# Minibinder variants against a bacterial resolvase/invertase-type recombinase

Target, a bacterial resolvase/invertase-type recombinase catalytic domain-containing protein (possibly a single domain of it): MKKKVGVWIRVSTKLQQNSDSPEHHLQKAKMYADLKEWEIVEEYHLEAVSGKSVMAHHEAQRMLRDIQNGQIEGLIFSKIARLARNVKELLEFSDHFQEYNADLISLHESIDNKFSIW

Starting minibinder, 81 residues: RPPFEIVRVPIERIRVSRDLIPPDARGLWFLLDADNYLRSAALEDADDELPDAPVPDADLGRRLETEEELIAVAARILRAR

Predicted complex (target, then binder):
């Protein structure tokens, strides 16, 4: 039975490298999930949250509920800095995922010069 | 066993020239997967914020089994800044 995962997509309000675009991240997540035989069942889109708690964002709350109720068994994201603003939030996310035995799956790649599939 | 680990390396444990240590840095945080492969890192500053700490390409997906290996990666991250 395929693991059900969600994809964490942070919508940037800043000019970022094209390799970090939401579409590029989602495409990489789909390729990785296919390789791992995971099913992507949700996408969580967060607009710029500068100066605000990520944890308070409605998409983050939806994601945490989906972890709690087993709708997803893991979350694909790019890197720690895109998931949590500070140590407190990092530990809160980690504790929640560990409590429900859910996976935190970083798909962090260097700037678009390779996609490692092992 | 846990599906991932979050591990901290305090800044004083990292063996690099003081010139390479950002003045407000307090440590580095690492995400390891269930098989101890390194996936992501972040720098902890004095305000407990986690600015990005890009992991060198050679270290992404490296299996890290000891604290000393994590300290070595932390040093490479700081030198690559």
């Amino acid at each position: 039975m395929k693991k059900k995962v969600g994809v964490w997509i942070r919508v940037s309000t800043k000019l970022q490298q094209n390799s970090d675009s939401p579409e590029h991240h989602l495409q990489k997540a789909k390729m990785y999930a296919d390789l791992k035989e995971w099913e992507i069942v949700e996408e969580y889109h967060l607009e710029a949250v500068s100066g605000k708690s990520v944890m308070a964002h409605h998409e983050a709350q939806r994601m945490l509920r989906d972890i709690q109720n087993g709708q997803i068994e893991g979350l694909i994201f790019s890197k720690i800095a895109r998931l949590a603003r500070n140590v407190k939030e990092l530990l809160e996310f980690s504790d929640h995922f560990q409590e429900y035995n859910a996976d935190l799956i970083s798909l962090h790649e260097s700037i678009d010069n390779k996609f490692s599939i092992w | 066993r846990p599906p991932f680990e979050i591990v901290r390396v305090p800044i004083e444990r990292i063996r690099v020239s003081r010139d390479l240590i950002p003045p407000d840095a307090r440590g580095l945080w690492f995400l390891l997967d269930a098989d101890n492969y390194l996936r992501s890192a972040a720098l902890e500053d004095a305000d407990d914020e986690l600015p990005d700490a890009p992991v060198p390409d050679a270290d992404l997906g490296r299996r890290l089994e000891t604290e000393e290996e994590l300290i070595a990666v932390a040093a490479r991250i700081l030198r690559a800044r």

The site combined a hydrophobic, largely helical surface of the target (Ile80, Val87, Leu90, Leu91, Phe97) with strand residues Phe77 and Leu104 and loops bearing Lys79, Arg85 and His108. The binder met it with four strands and several loops. All structures, and every judgment of whether binding rose, fell or held, came from computation rather than measurement.

Mutations always refer to the binder. Each variant was made from, and compared with, the baseline, meaning the best design up to that point.

Variant 1. The mutation p.Ser40Glu changed a serine in the third strand that rested against target Ile80 and hydrogen-bonded to its backbone. For p.Ser40Glu, predicted binding to the target was much lower. No reliable pose emerged, and the starting design remained the baseline. Glutamate may have been too long for a position so close to the target backbone.

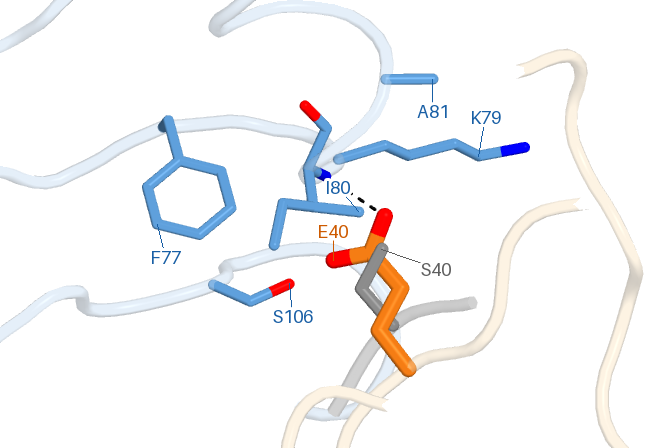
The p.Ser40Glu site near target Lys79, Ile80 and Ser106, with the old side chain gray, the new one orange and target residues blue. Dashes in these pictures mark polar contacts in a single prediction; the text counts only contacts that most of the models share.

Variant 2. In the fourth strand, p.Asp48Gly removed a side chain from a residue that lay against target Val87 and shared a backbone-to-backbone hydrogen bond with it. The p.Asp48Gly variant, modelled in complex with the target, was seemingly a stronger binder and became the baseline. Gly48 kept the hydrogen bond and gave up the packing. The backbone was probably the useful part, and a carboxylate beside a hydrophobic valine may have been a burden.

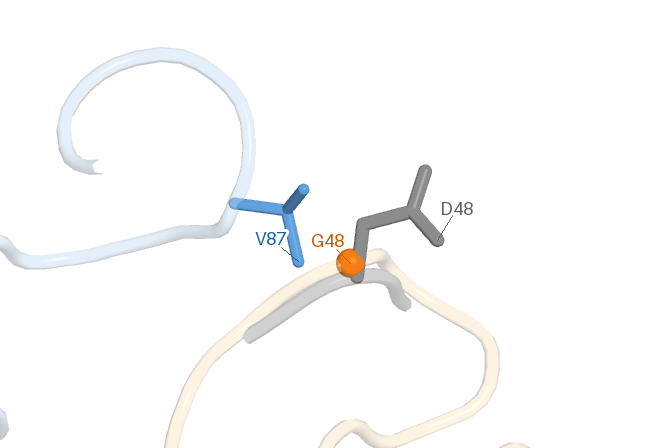
The p.Asp48Gly site beside target Val87.

Variant 3. The mutation p.Leu60Gln replaced a loop leucine that sat against target His108 and Ser110. Upon p.Leu60Gln, the complex was predicted to form far less readily. Gln60 had neither contact and only grazed target Asn113. The polar amide was probably a poor substitute for a hydrocarbon surface against the histidine ring.

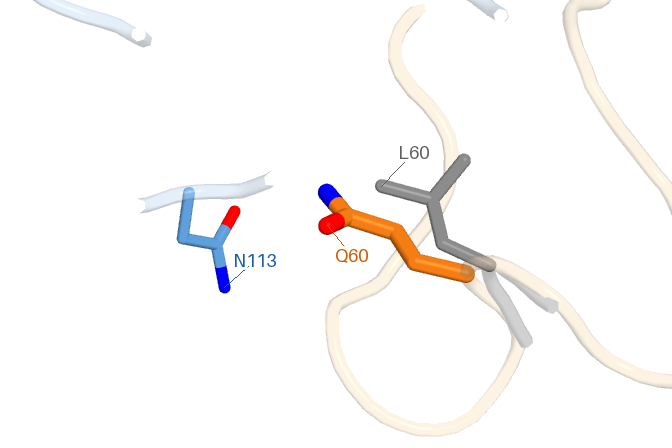
The p.Leu60Gln site near target Asn113, with the old binder superimposed on the new pose.

Variant 4. In the second strand, p.Leu31Pro replaced a leucine that leaned on target Phe77. For p.Leu31Pro, computed binding was far lower, and the complex could not be modelled with confidence. Proline lacks a backbone NH and restricts backbone geometry, so it may have distorted the strand as well as removing the leucine's reach.

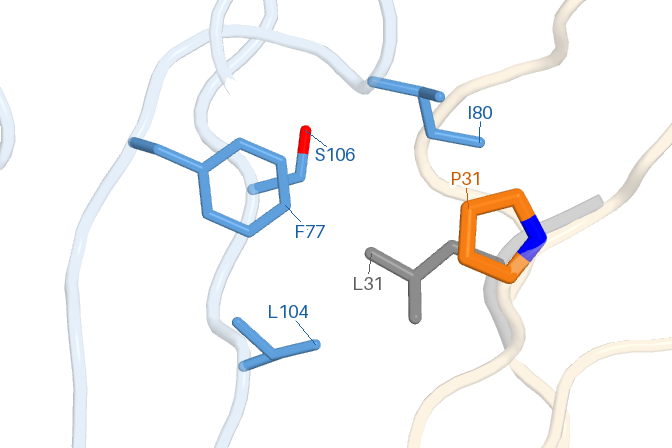
The p.Leu31Pro variant superimposed on the earlier pose, near target Phe77, Ile80, Leu104 and Ser106.

Variant 5. The mutation p.Arg39Glu reversed the charge of a third-strand residue that, in the baseline, only brushed target Ser106, His108 and Ile111. In the modelled complex, the p.Arg39Glu variant was seemingly a much weaker binder. Glu39 nevertheless hydrogen-bonded to the backbone of target Ser106 and formed a salt bridge with target Lys114. These favorable-looking contacts did not explain the loss.

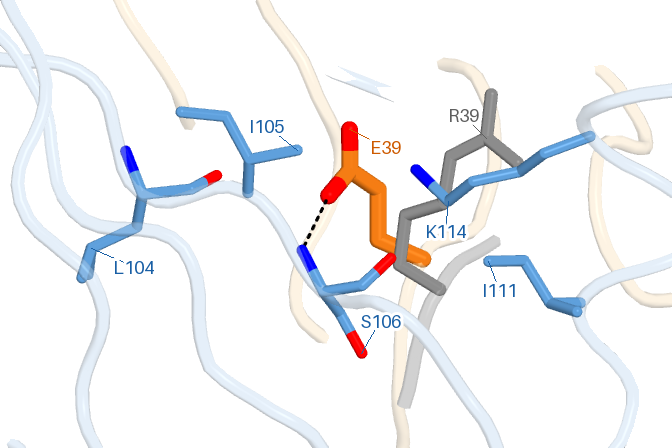
The p.Arg39Glu site with target Ser106, Ile111 and Lys114.

Variant 6. With p.Leu31Met, the leucine against target Phe77 gave way to a longer, unbranched hydrophobic residue. Upon this mutation, the complex was expected to form less readily. Met31 touched target Phe77, Ile80 and Leu104, while the salt bridge from binder Glu49 to target Arg85 disappeared. Methionine may have fitted differently enough to shift the binder, so that wider local contact came at a cost elsewhere.

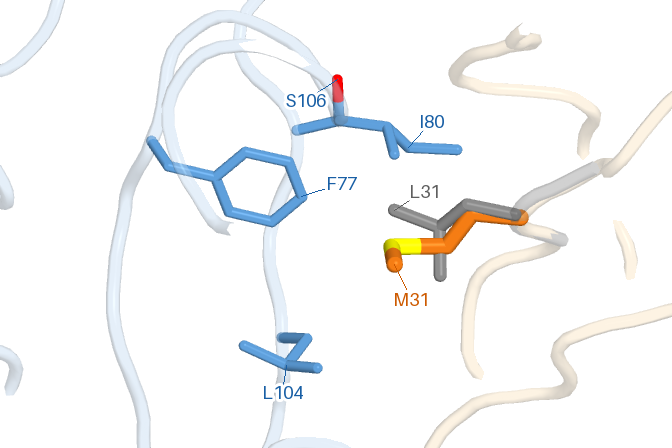
The p.Leu31Met site among target Phe77, Ile80, Leu104 and Ser106.

Variant 7. This variant combined p.Phe4Leu and p.Glu49Val. Binder Phe4, in the N-terminal loop, nestled among target Ser94, Phe97, Gln98, Asp103 and Leu104, with a backbone hydrogen bond to Gln98. Binder Glu49, in the fourth strand, paired with target Arg85. For the two mutations together, predicted binding was much lower, with no dependable pose. Losing either the aromatic ring or the salt bridge could have been responsible.

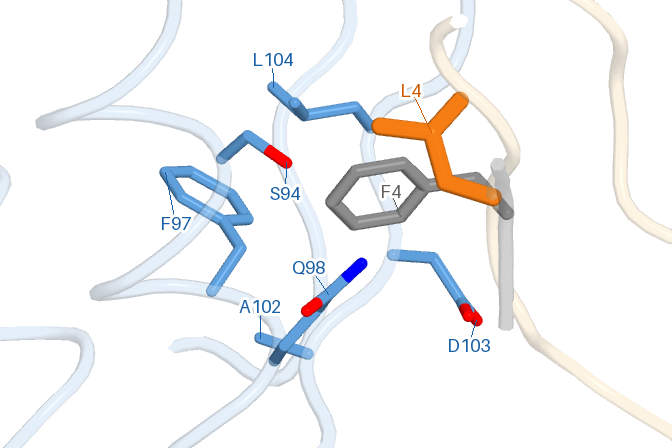
The p.Phe4Leu site with target Ser94, Phe97, Gln98, Asp103 and Leu104.

Variant 8. The mutation p.Phe30Leu shrank a second-strand residue that made only glancing contact with target Ile80. The p.Phe30Leu variant was seemingly a far weaker binder in the model, which found no convincing placement for it. So small a contact could hardly account for this, and the ring may instead have supported the binder's own fold.

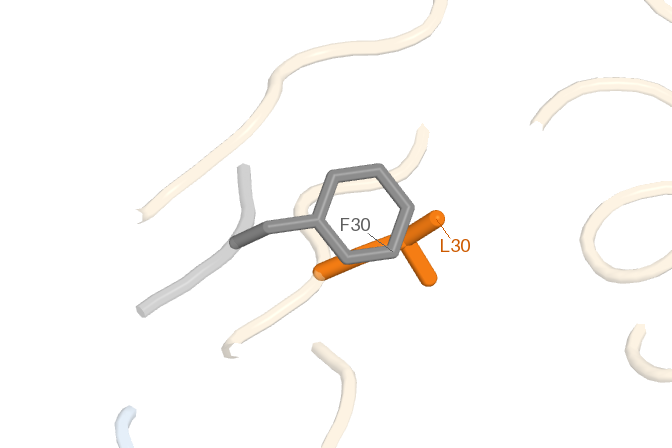
The p.Phe30Leu site, with no target residue close enough to be drawn.

Variant 9. In the fourth strand, p.Asp52Arg replaced an aspartate that lay against target Lys79 and formed a salt bridge with it. Upon p.Asp52Arg, the complex was computed to form much less readily, and its arrangement was uncertain. A long, positive side chain facing the lysine probably turned attraction into repulsion.

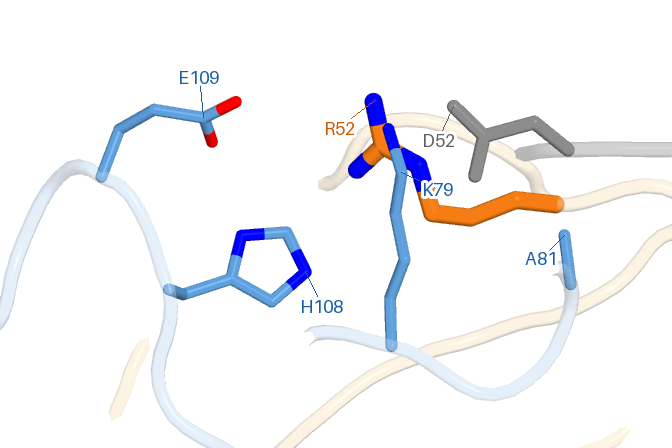
The p.Asp52Arg variant superimposed on the earlier pose, near target Lys79, Ala81, His108 and Glu109.

Variant 10. The mutations p.Pro3Arg and p.Leu64Tyr both fell in loops. Binder Pro3 rested on target Asn101, Ala102 and Asp103, whereas Leu64 had no lasting target contact. For this pair, predicted binding was lower. Arg3 gained a salt bridge to target Asp103 and still touched Asn101, but lost Ala102 and came near the like charge of target Lys3. Tyr64 stayed clear of the target. Repulsion or the loss of proline's rigidity may have outweighed the new bridge, though an effect of Tyr64 could not be excluded.

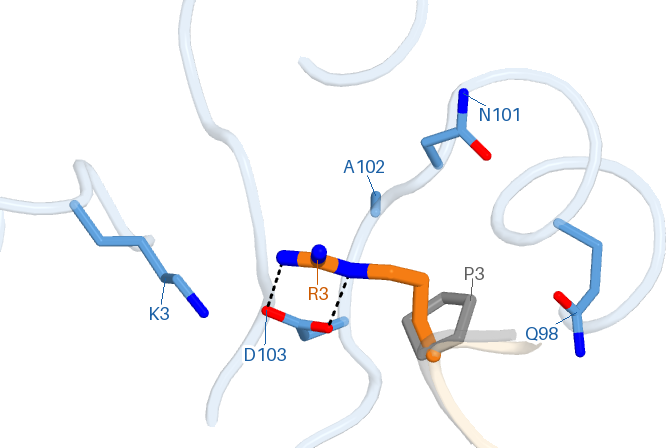
The p.Pro3Arg site with target Lys3, Asn101, Ala102 and Asp103.

Variant 11. This variant carried p.Pro51Tyr in the fourth strand and p.Val55Ile in the following loop, where neither original residue consistently touched the target. Modelled in complex, the double variant was seemingly a stronger binder, and both mutations entered the baseline. Tyr51 only skimmed target Ala81, and Ile55 had no persistent contact, so the interface offered little explanation. Removing proline may have regularized the strand, but neither mutation was tested alone.

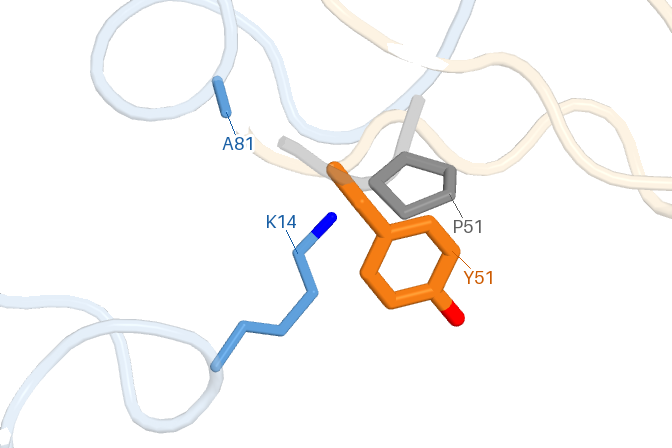
The p.Pro51Tyr site near target Lys14 and Ala81.

Variant 12. The mutation p.Leu50Ile altered a fourth-strand leucine that contacted target Arg85, Asn86, Val87 and Leu90, with a backbone-to-backbone hydrogen bond to Arg85. Upon p.Leu50Ile, the complex was predicted to form about as readily, and the baseline kept leucine. Ile50 preserved all these interactions and added target Ala84. Either isomer apparently supplied enough hydrophobic bulk.

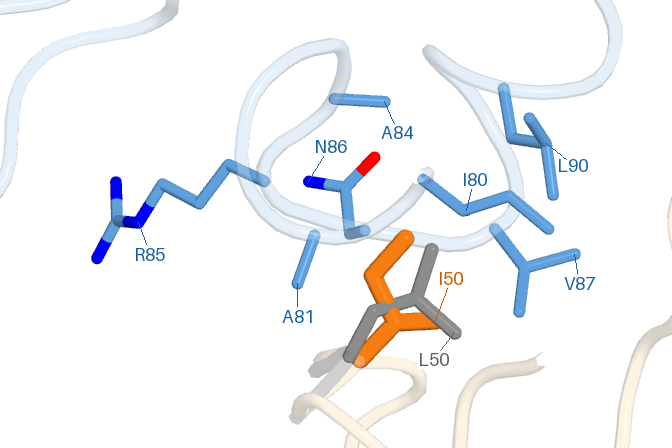
The p.Leu50Ile site with target Ala84, Arg85, Asn86, Val87 and Leu90.

Variant 13. With p.Leu31Val, the second-strand leucine touching target Phe77 was shortened by one carbon. For p.Leu31Val, expected binding was far lower. Val31 reached only target Ile80. Together with the proline and methionine results, this suggested that the position depended on leucine's particular length and branching, beyond hydrophobicity alone.

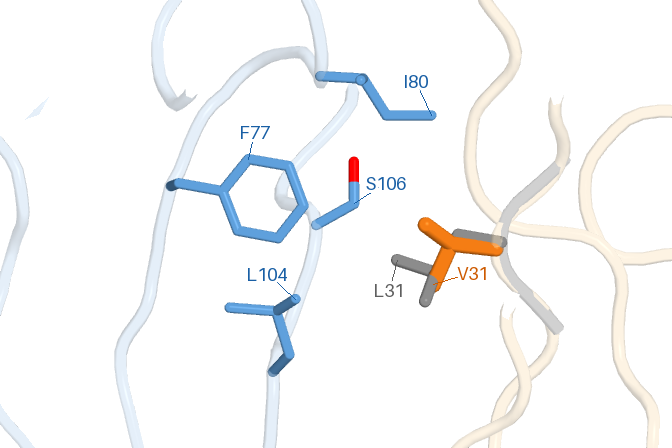
The p.Leu31Val site among target Phe77, Ile80, Leu104 and Ser106.

Variant 14. The mutations p.Glu49Met and p.Leu50Asn changed neighbors in the fourth strand. Binder Glu49 supplied the salt bridge to target Arg85, while Leu50 bonded to that residue's backbone and covered target Asn86, Val87 and Leu90. This variant was seemingly a much weaker binder when modelled with the target, and no trustworthy pose was found. It removed a complementary charge and put a polar amide at a hydrophobic patch, either of which might have been enough.

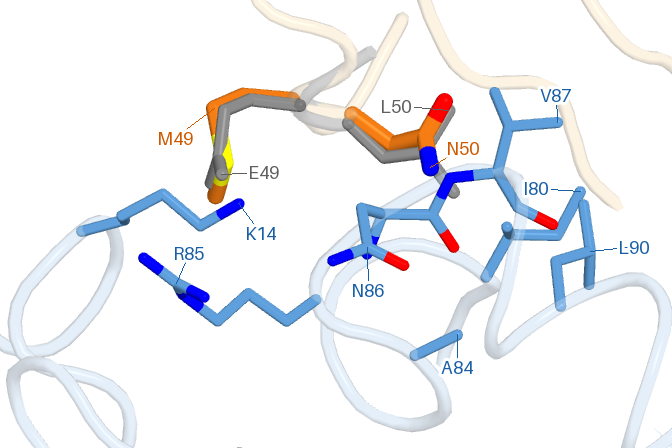
The p.Glu49Met and p.Leu50Asn variant superimposed on the earlier pose, near target Arg85, Asn86, Val87 and Leu90.

Variant 15. The mutation p.Ser40Asp placed a short acid where serine touched target Ile80 and hydrogen-bonded to its backbone. Upon p.Ser40Asp, the complex was predicted to form more readily, and the variant became the baseline. Asp40 kept both interactions, added a salt bridge to target Lys79 and a hydrogen bond to Ser106, and touched His108. Elsewhere, binder Ile55 gained packing and a backbone hydrogen bond with target His108, while binder Leu31 parted from target Phe77. Aspartate probably held its carboxylate at a suitable distance, where the longer glutamate, tried on the starting design, had overshot.

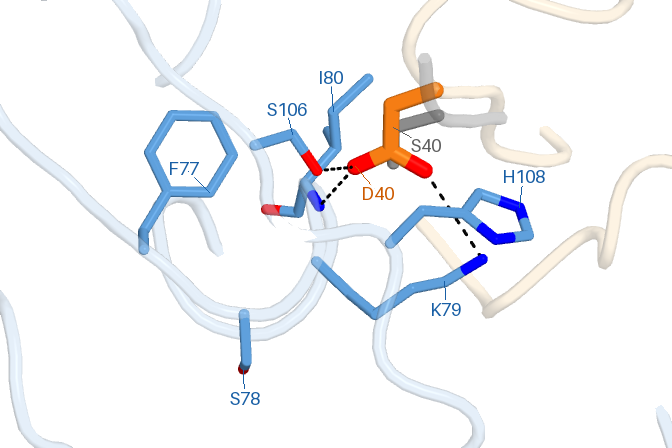
The p.Ser40Asp site with target Lys79, Ile80, Ser106 and His108.

Variant 16. This variant joined p.Leu43Val, at a third-strand residue resting on target Trp118, with p.Glu49Lys, at the partner of target Arg85. For the combination, computed binding was lower. Val43 had no stable target contact, and Lys49 merely brushed target Arg85 and Asn86. Binder Ile55 lost its interactions with target His108, although binder Leu31 regained target Phe77. The charge reversal and the shorter side chain were both plausible causes and could not be separated.

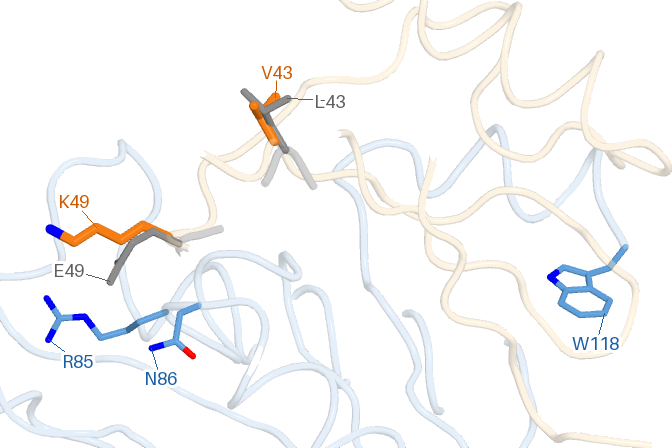
The p.Leu43Val and p.Glu49Lys sites with target Arg85, Asn86 and Trp118.

Variant 17. The mutation p.Pro22Ala replaced a loop proline lying against target Trp118. The p.Pro22Ala variant, modelled in complex with the target, was seemingly no different as a binder, and the baseline retained proline. Ala22 made no lasting target contact, suggesting that this touch on the tryptophan contributed little.

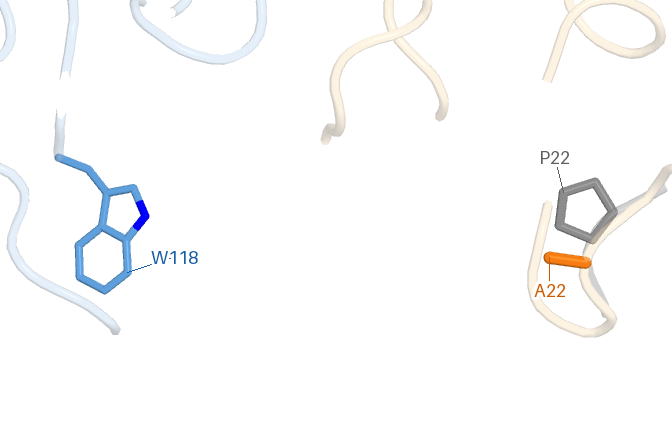
The p.Pro22Ala site near target Trp118.

The best design overall was variant 15, which carried p.Ser40Asp, p.Asp48Gly, p.Pro51Tyr and p.Val55Ile. Its predicted binding was far better than that of the starting design, and its interface was modelled with confidence.

Final sequence: RPPFEIVRVPIERIRVSRDLIPPDARGLWFLLDADNYLRDAALEDADGELYDAPIPDADLGRRLETEEELIAVAARILRAR

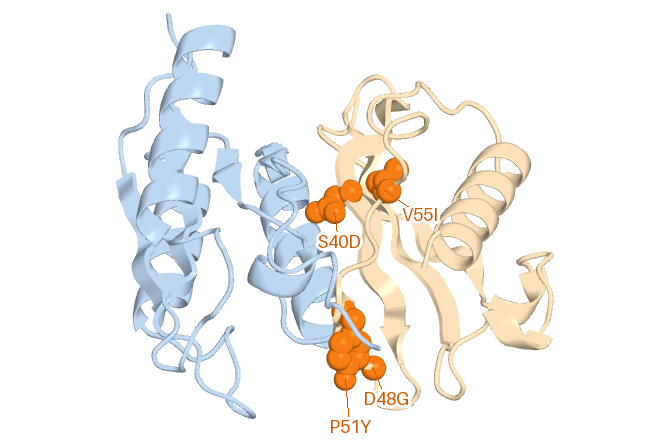
The final complex, with the target pale blue, the binder pale orange and side chains that differ from the start as orange spheres.

Against this target, the predictions favored acidic residues facing its basic loops. A short acid suited binder position 40, between target Lys79, Ile80 and Ser106. Binder Asp52 lay against target Lys79 and, in the final model, bridged to Arg82. Binder Glu49 paired with target Arg85, and every variant replacing it fared worse, though each also carried a second mutation.

The predictions also favored backbone pairing from binder positions 48 and 50 to target Val87 and Arg85, with glycine at 48 and leucine or isoleucine at 50. Leucine was preferred at 31, finally against target Leu104, and at 60, against target His108. Binder Phe4 by target Phe97 and binder Trp29 over target Val87, Leu90 and Leu91 provided broad aromatic packing, though neither was tested alone. Tyr51 and Ile55 were favored as a pair and ended up against target Trp118 and His108, respectively.

The changes to avoid, as modelled, were glutamate at binder position 40, positive charge at 52 and probably 49, glutamine at 60, and proline, valine or methionine at 31. Binder Phe30 and Arg39 were best left in place despite their slight contacts, and an extra salt bridge or hydrophobic contact did not by itself ensure better predicted binding.